The target is a DUF779 domain-containing protein from Actinomycetes.

Target sequence: MSHLVAVTPAAAELIRSLRGQHGPLMFHQSGGCCDGSAPMCYPAGEFRTGSSDIRLAALMVDGVPEPVEFWISRAQWDRWQHTTLTIDVVPGRGSGFSLEAPEGLRFLLRSTLARRTNDLPDEPRQP

Starting minibinder sequence: QYYGSDDAMIDELARLFKARGVNLTRKRIRDEFDFYLLSPSQRQRFVQRMYRATQSPDYDHKRDVDRILDQVLAEN

Folding the sequences together gives this model.
Amino acid sequence: MSHLVAVTPAAAELIRSLRGQHGPLMFHQSGGCCDGSAPMCYPAGEFRTGSSDIRLAALMVDGVPEPVEFWISRAQWDRWQHTTLTIDVVPGRGSGFSLEAPEGLRFLLRSTLARRTNDLPDEPRQP
Amino acid sequence: QYYGSDDAMIDELARLFKARGVNLTRKRIRDEFDFYLLSPSQRQRFVQRMYRATQSPDYDHKRDVDRILDQVLAEN
């Protein structure tokens, strides 16, 4: 079931770059806290999802021909299903085993409580 | 604990990560070892320390991989 997950322009640019380098991509949020935690970015298929994972969204990123799947652990889903998520990127030491790490950049999730006036299902997901 | 080959180390990491809900392919793990150009002794130490980290109830994949990788890369 799709859920609203937004992507900042900076994160979209990094996703396009990584897609060009590595082929189709995926994200997985395997643990950590809600706001400010970092999803891991992998080549699609190199993290094998299972029954403890939920496909939260299929990100449509301009310049990327296929959807980028965003997966999250069930425990995380239980905690923040009432929030809106945004994938952002900041400078910093990357995480090992996440594709952005060599770029000197770090993906992170920003989380806010869902609001009726700002929580639209068709909020611009990059066409 | 000593691991006798790169394949043995990769198999062990895959097992340890999977037990913590991080089911990475062997290829993903090998590509990371190759990318960081870890020496055989660095690979041994990384796997040995990851074994201990994944046994902790406080294990956090991103935090602990980053910490241990940084440690190993800083050593000669």

All structures and outcomes here are computed predictions, and none has been tested experimentally.

Relative to the starting design, the substitution K27A weakens the predicted interaction. K27, in binder helix 2, forms a salt bridge with target E46, whereas alanine makes no lasting contact. Loss of the charge pair is the likely cost, and the starting design remains the incumbent.

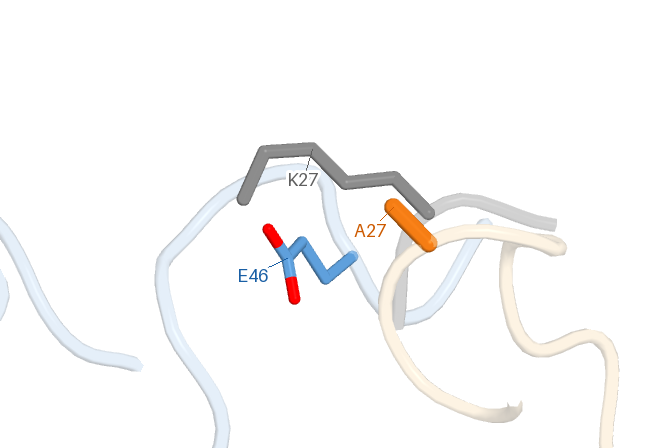
K27A beside target E46, with the old side chain in gray, the new one in orange and the target in blue. Each close-up shows one of several predicted models, with close polar atoms joined by dashes; the text goes by what most predictions agree on, which may be fewer bonds.

Round 2 assesses T25K; the binder is predicted to outperform the incumbent. The loop threonine lies against target E46 and R48 and shares a backbone hydrogen bond with E46. Lysine keeps none of this, and the binder shifts. Its loop backbone adopts a new register: G21 replaces N23 as the partner of target R48, and N23 pairs with target E46. Binder R28 also gains a hydrogen bond to the backbone of target F97. The benefit probably comes from this rearrangement, and T25K is carried forward.

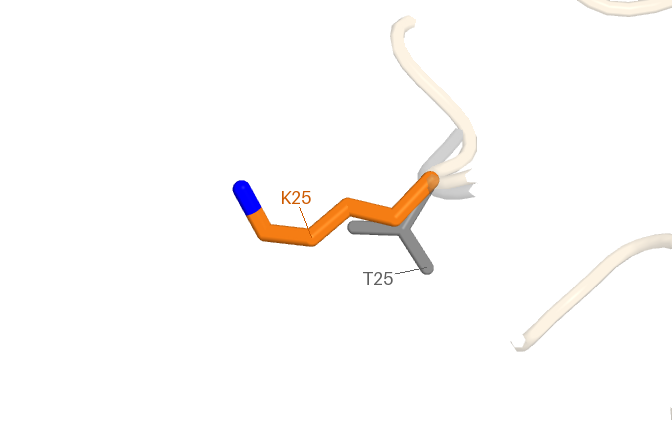
T25K, with the old binder superimposed on the new pose.

Following Y36N, the binder is expected to bind far more weakly. The helix 2 tyrosine only grazes target R93, G94, G96 and A101, and asparagine holds no contact. The binder loop also loses its new backbone pairing. A large ring here may support the pose more than its light contacts suggest.

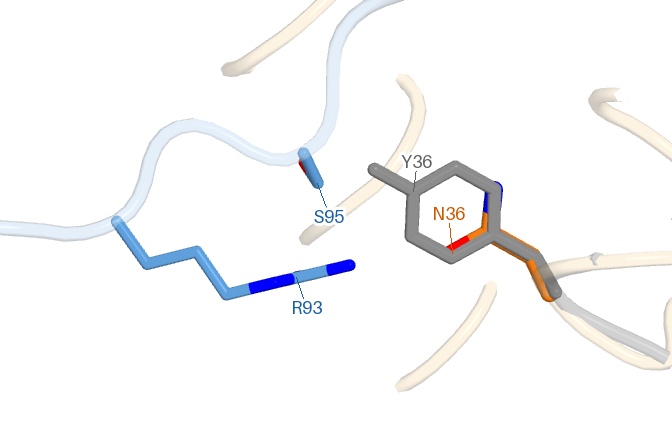
Y36N near target R93 and S95, with the old binder superimposed on the new pose.

Relative to the incumbent, E32D makes the modelled interaction much weaker. In binder helix 2, glutamate rests against target G96 and F97 and hydrogen-bonds to the F97 backbone. Aspartate still touches F97 but loses the bond, and the binder loop slips back toward its starting register. Since the charge is unchanged, the shorter reach is the probable cause.

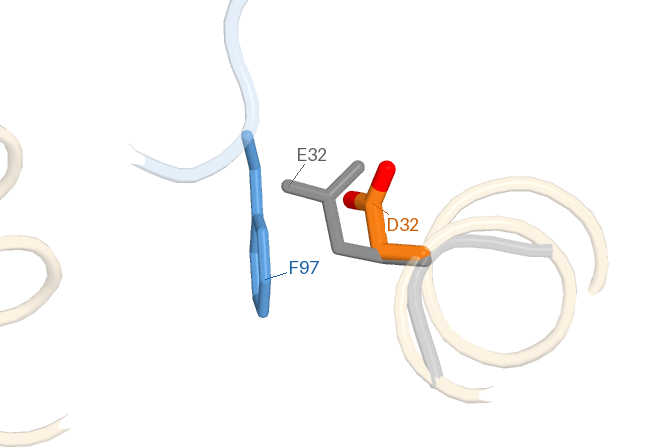
E32D beside target F97, with the old binder overlaid on the new pose.

Round 5 tests G21P, and the prediction falls far below the incumbent. The loop glycine makes a backbone hydrogen bond with target R48; with proline, the binder cannot be placed reliably. Proline lacks an amide hydrogen and restricts backbone angles, either of which could disrupt this loop.

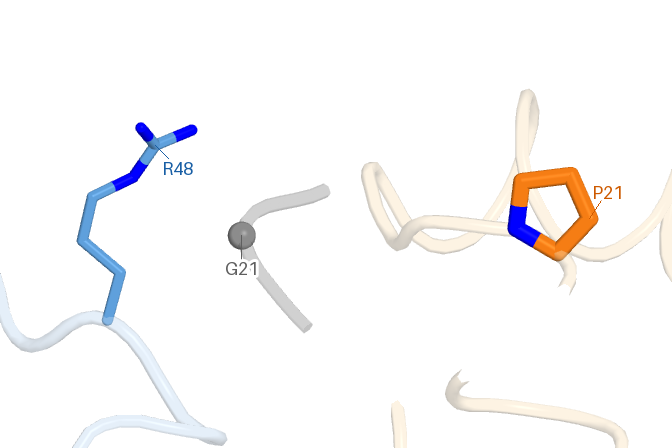
G21P near target R48, with the variant overlaid on the earlier pose.

Following Y36W, the binder is predicted to bind more strongly. Where tyrosine only brushes the target, tryptophan packs against target F97, although binder E32 loses contact with target G96. Together with Y36N, this suggests that the position rewards a broad aromatic surface. Y36W joins T25K in the incumbent.

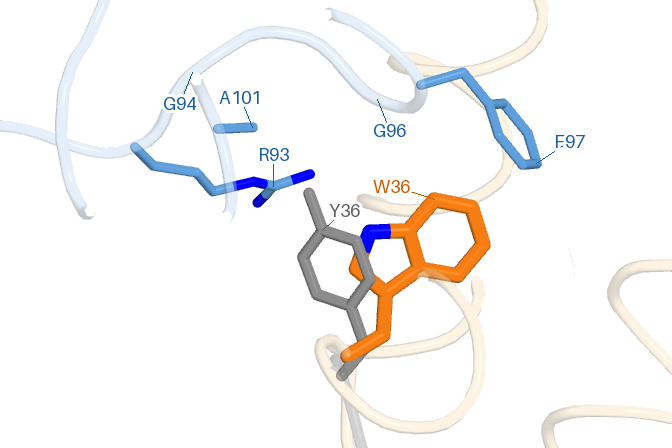
Y36W among target R93, G94, G96, F97 and A101.

Against this incumbent, F35H leaves the predicted interaction about the same. The helix 2 phenylalanine covers target A101 and P102, while histidine meets only P102. A smaller, more polar ring appears adequate against this target helix, but the substitution is not kept.

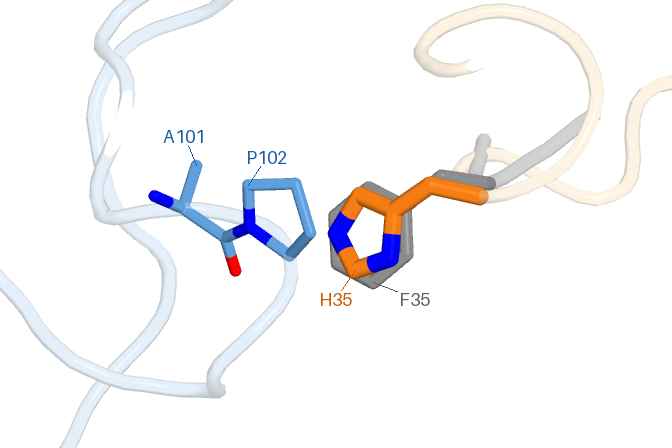
F35H beside target A101 and P102.

Round 8 assesses L73R; the modelled binder underperforms the incumbent by a wide margin. The helix 4 leucine makes only glancing contact with target R93, and arginine finds no stable partner. The binder loop also reverts toward its starting register. Repulsion from target R93 is plausible, though the direct contacts do not explain so large a loss.

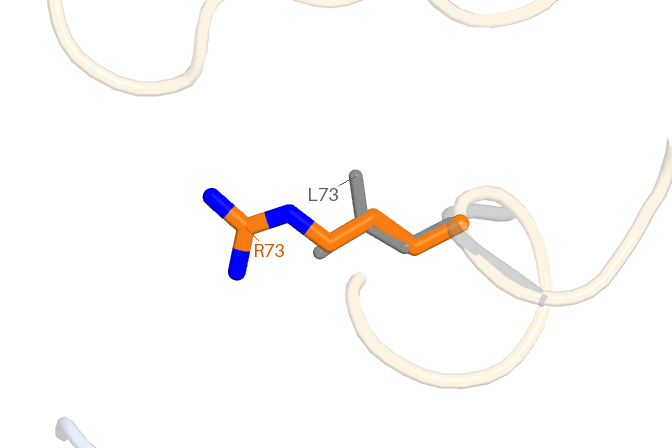
L73R, with the old binder superimposed on the new pose.

Following D66Y, predicted binding is far weaker. The helix 4 aspartate sits against target S95 and hydrogen-bonds to both that residue and the G96 backbone. With tyrosine, no dependable binding pose emerges. The bulky ring probably cannot reproduce the close polar fit of a short carboxylate against this target loop.

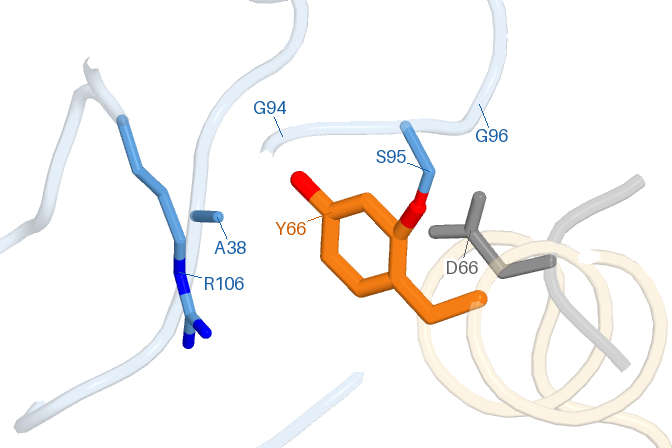
D66Y among target A38, G94, S95, G96 and R106.

Relative to the incumbent, V65L greatly weakens the computed interaction. Both side chains reach from binder helix 4 to target G96 and F97, but binder H61 loses its contact with target Y42. The longer leucine may crowd a closely fitted site and disturb its neighbours.

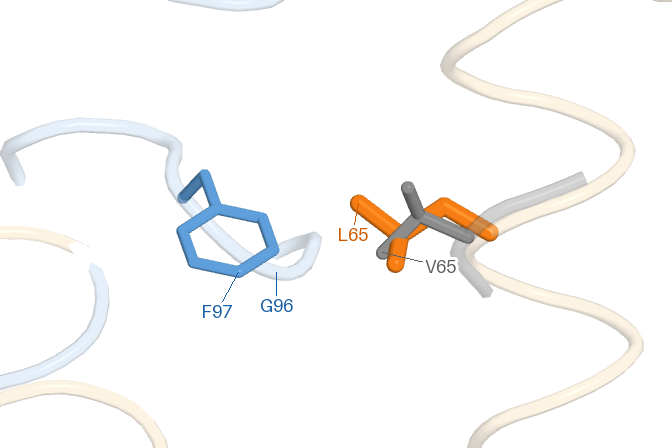
V65L against target G96 and F97.

Round 11 examines D70E, and the binder is predicted to do far worse than the incumbent. The helix 4 aspartate forms a salt bridge with target R93, which glutamate fails to keep despite its identical charge. The pose shifts, and binder N23 pairs with target R48 again. Side-chain length seems to matter, as at binder position 32, but here the shorter acid is preferred.

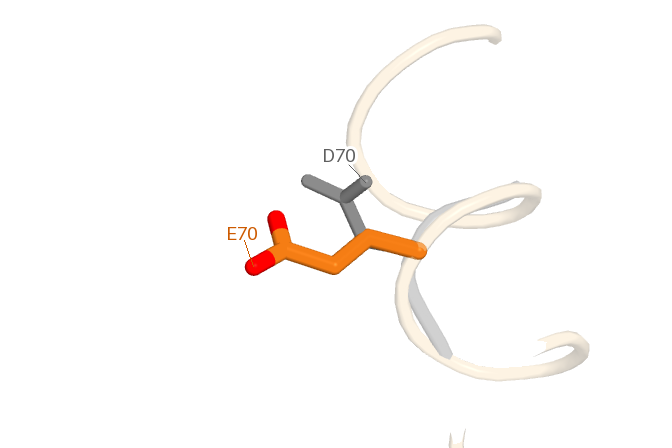
D70E, with the old binder overlaid on the new pose.

Following K62E, the binder is expected to hold the target much more weakly. The helix 4 lysine lies along target A38, M40 and S95. Glutamate keeps A38 and M40 but loses S95, and the binder loop again slips back. The charge reversal may also be unfavorable near target R106, which the lysine touches in the starting design.

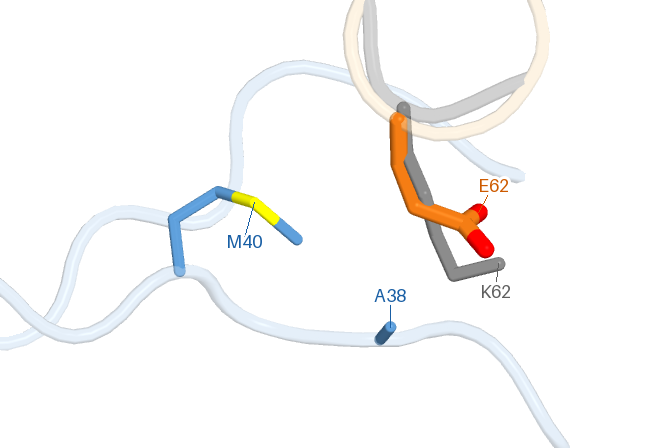
K62E beside target A38 and M40, with the old binder superimposed on the new pose.

Compared with the incumbent, F17W makes the predicted interaction far weaker. Either ring reaches target F97 from binder helix 1. With tryptophan, however, binder I29 and W36 lose contact with that residue while binder F46 gains it, and binder K62 leaves target S95. The larger ring probably distorts the packing around target F97.

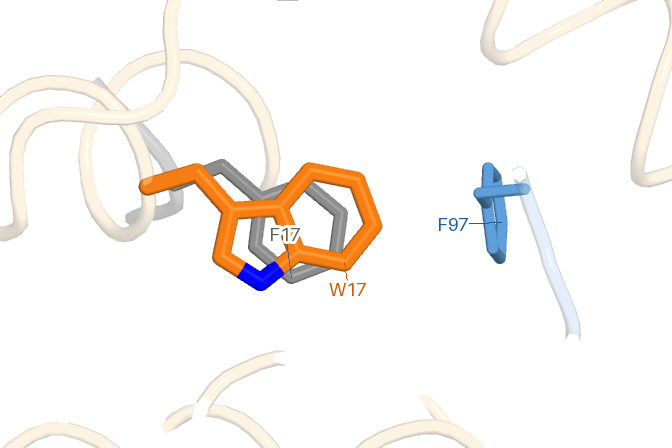
F17W beside target F97.

Round 14 assesses V65T; the modelled binder performs much like the incumbent, which is retained. Threonine preserves valine's contacts with target G96 and F97, while nearby contacts are traded: binder W36, for example, moves from target F97 to R93. Threonine shares valine's size and branching and leucine does not, so shape appears to matter more here than hydrophobicity.

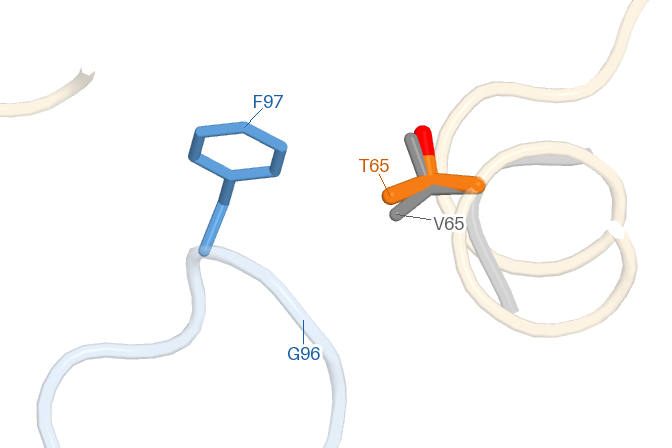
V65T against target G96 and F97.

Following H61F, predicted binding is stronger. Histidine, in binder helix 4, touches only target Y42, whereas phenylalanine engages target M40, Y42 and F97. A nonpolar ring likely suits this methionine and aromatic patch better, enough to offset the lost contact between binder I29 and target F97. H61F is carried forward.

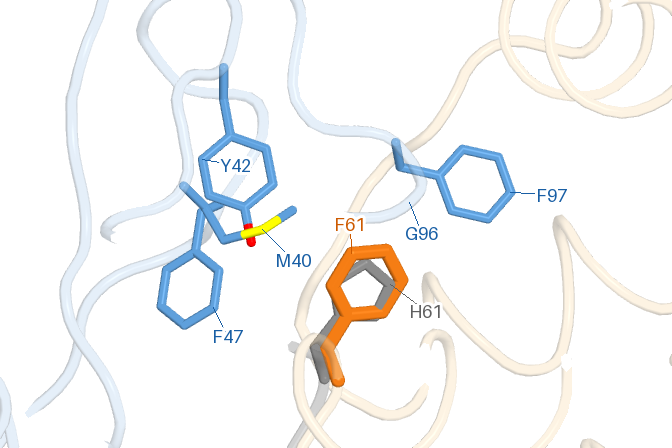
H61F among target M40, Y42, F47, G96 and F97.

Relative to the new incumbent, L24I makes the computed interaction much weaker. The loop leucine nestles against target E46 and F97, while the isoleucine variant has no reliable placement. Branching next to the backbone may spoil either this packing or the conformation of the hydrogen-bonded loop, and leucine stays.

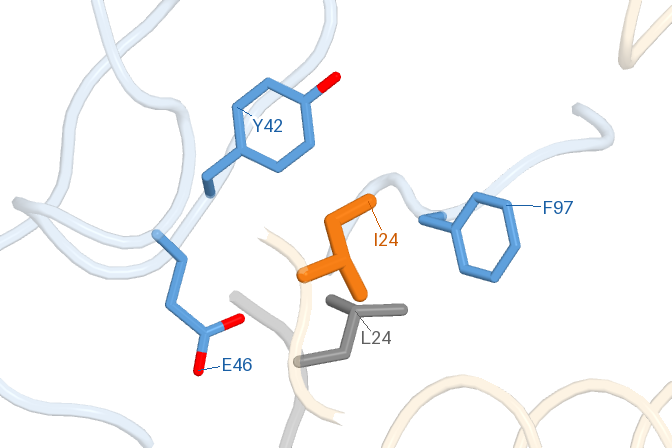
L24I near target Y42, E46 and F97.

The best design overall is T25K+Y36W+H61F, which has a confidently modelled interface and is predicted to be far better than the start.

Final sequence: QYYGSDDAMIDELARLFKARGVNLKRKRIRDEFDFWLLSPSQRQRFVQRMYRATQSPDYDFKRDVDRILDQVLAEN

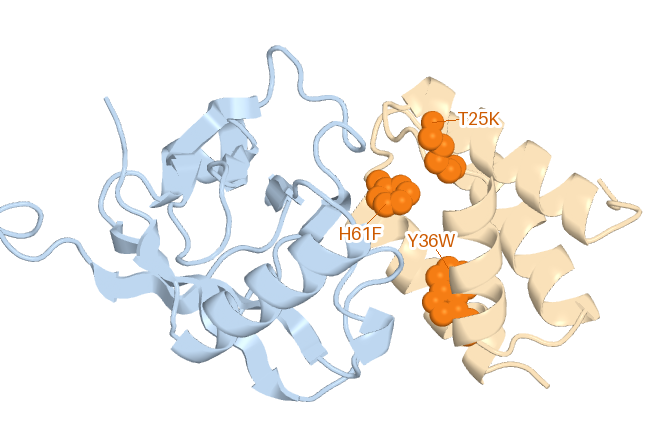
The final complex, with the target in pale blue, the binder in pale orange and the T25K+Y36W+H61F side chains as orange spheres.

The predictions favor a binder that surrounds target F97 with closely fitted side chains, here F17, L24, W36, F61 and V65. Tryptophan does best of the residues tried at binder position 36, and phenylalanine at 61 extends the packing to target M40 and Y42. Position 65 suits a small branched residue, valine or threonine, and position 35 accepts phenylalanine or histidine against target P102.

Around this core, the favored polar contacts run from binder R28 and E32 to the backbone of target F97, and from binder D66 to that of target G96. Binder R28 and D70 form salt bridges with target E46 and R93, respectively, and binder K62 lies along target A38, M40 and S95. The preferred loop register, which appears with lysine at binder position 25, pairs the backbones of binder G21 and N23 with target R48 and E46.

In the binder, the predictions argue against extra bulk at 17, 65 or 66, proline at 21, isoleucine at 24, asparagine at 36, glutamate at 62, arginine at 73 and, at least in the starting pose, alanine at 27. They also disfavor exchanging glutamate and aspartate at 32 or 70, where the target appears to select for reach even when charge is preserved.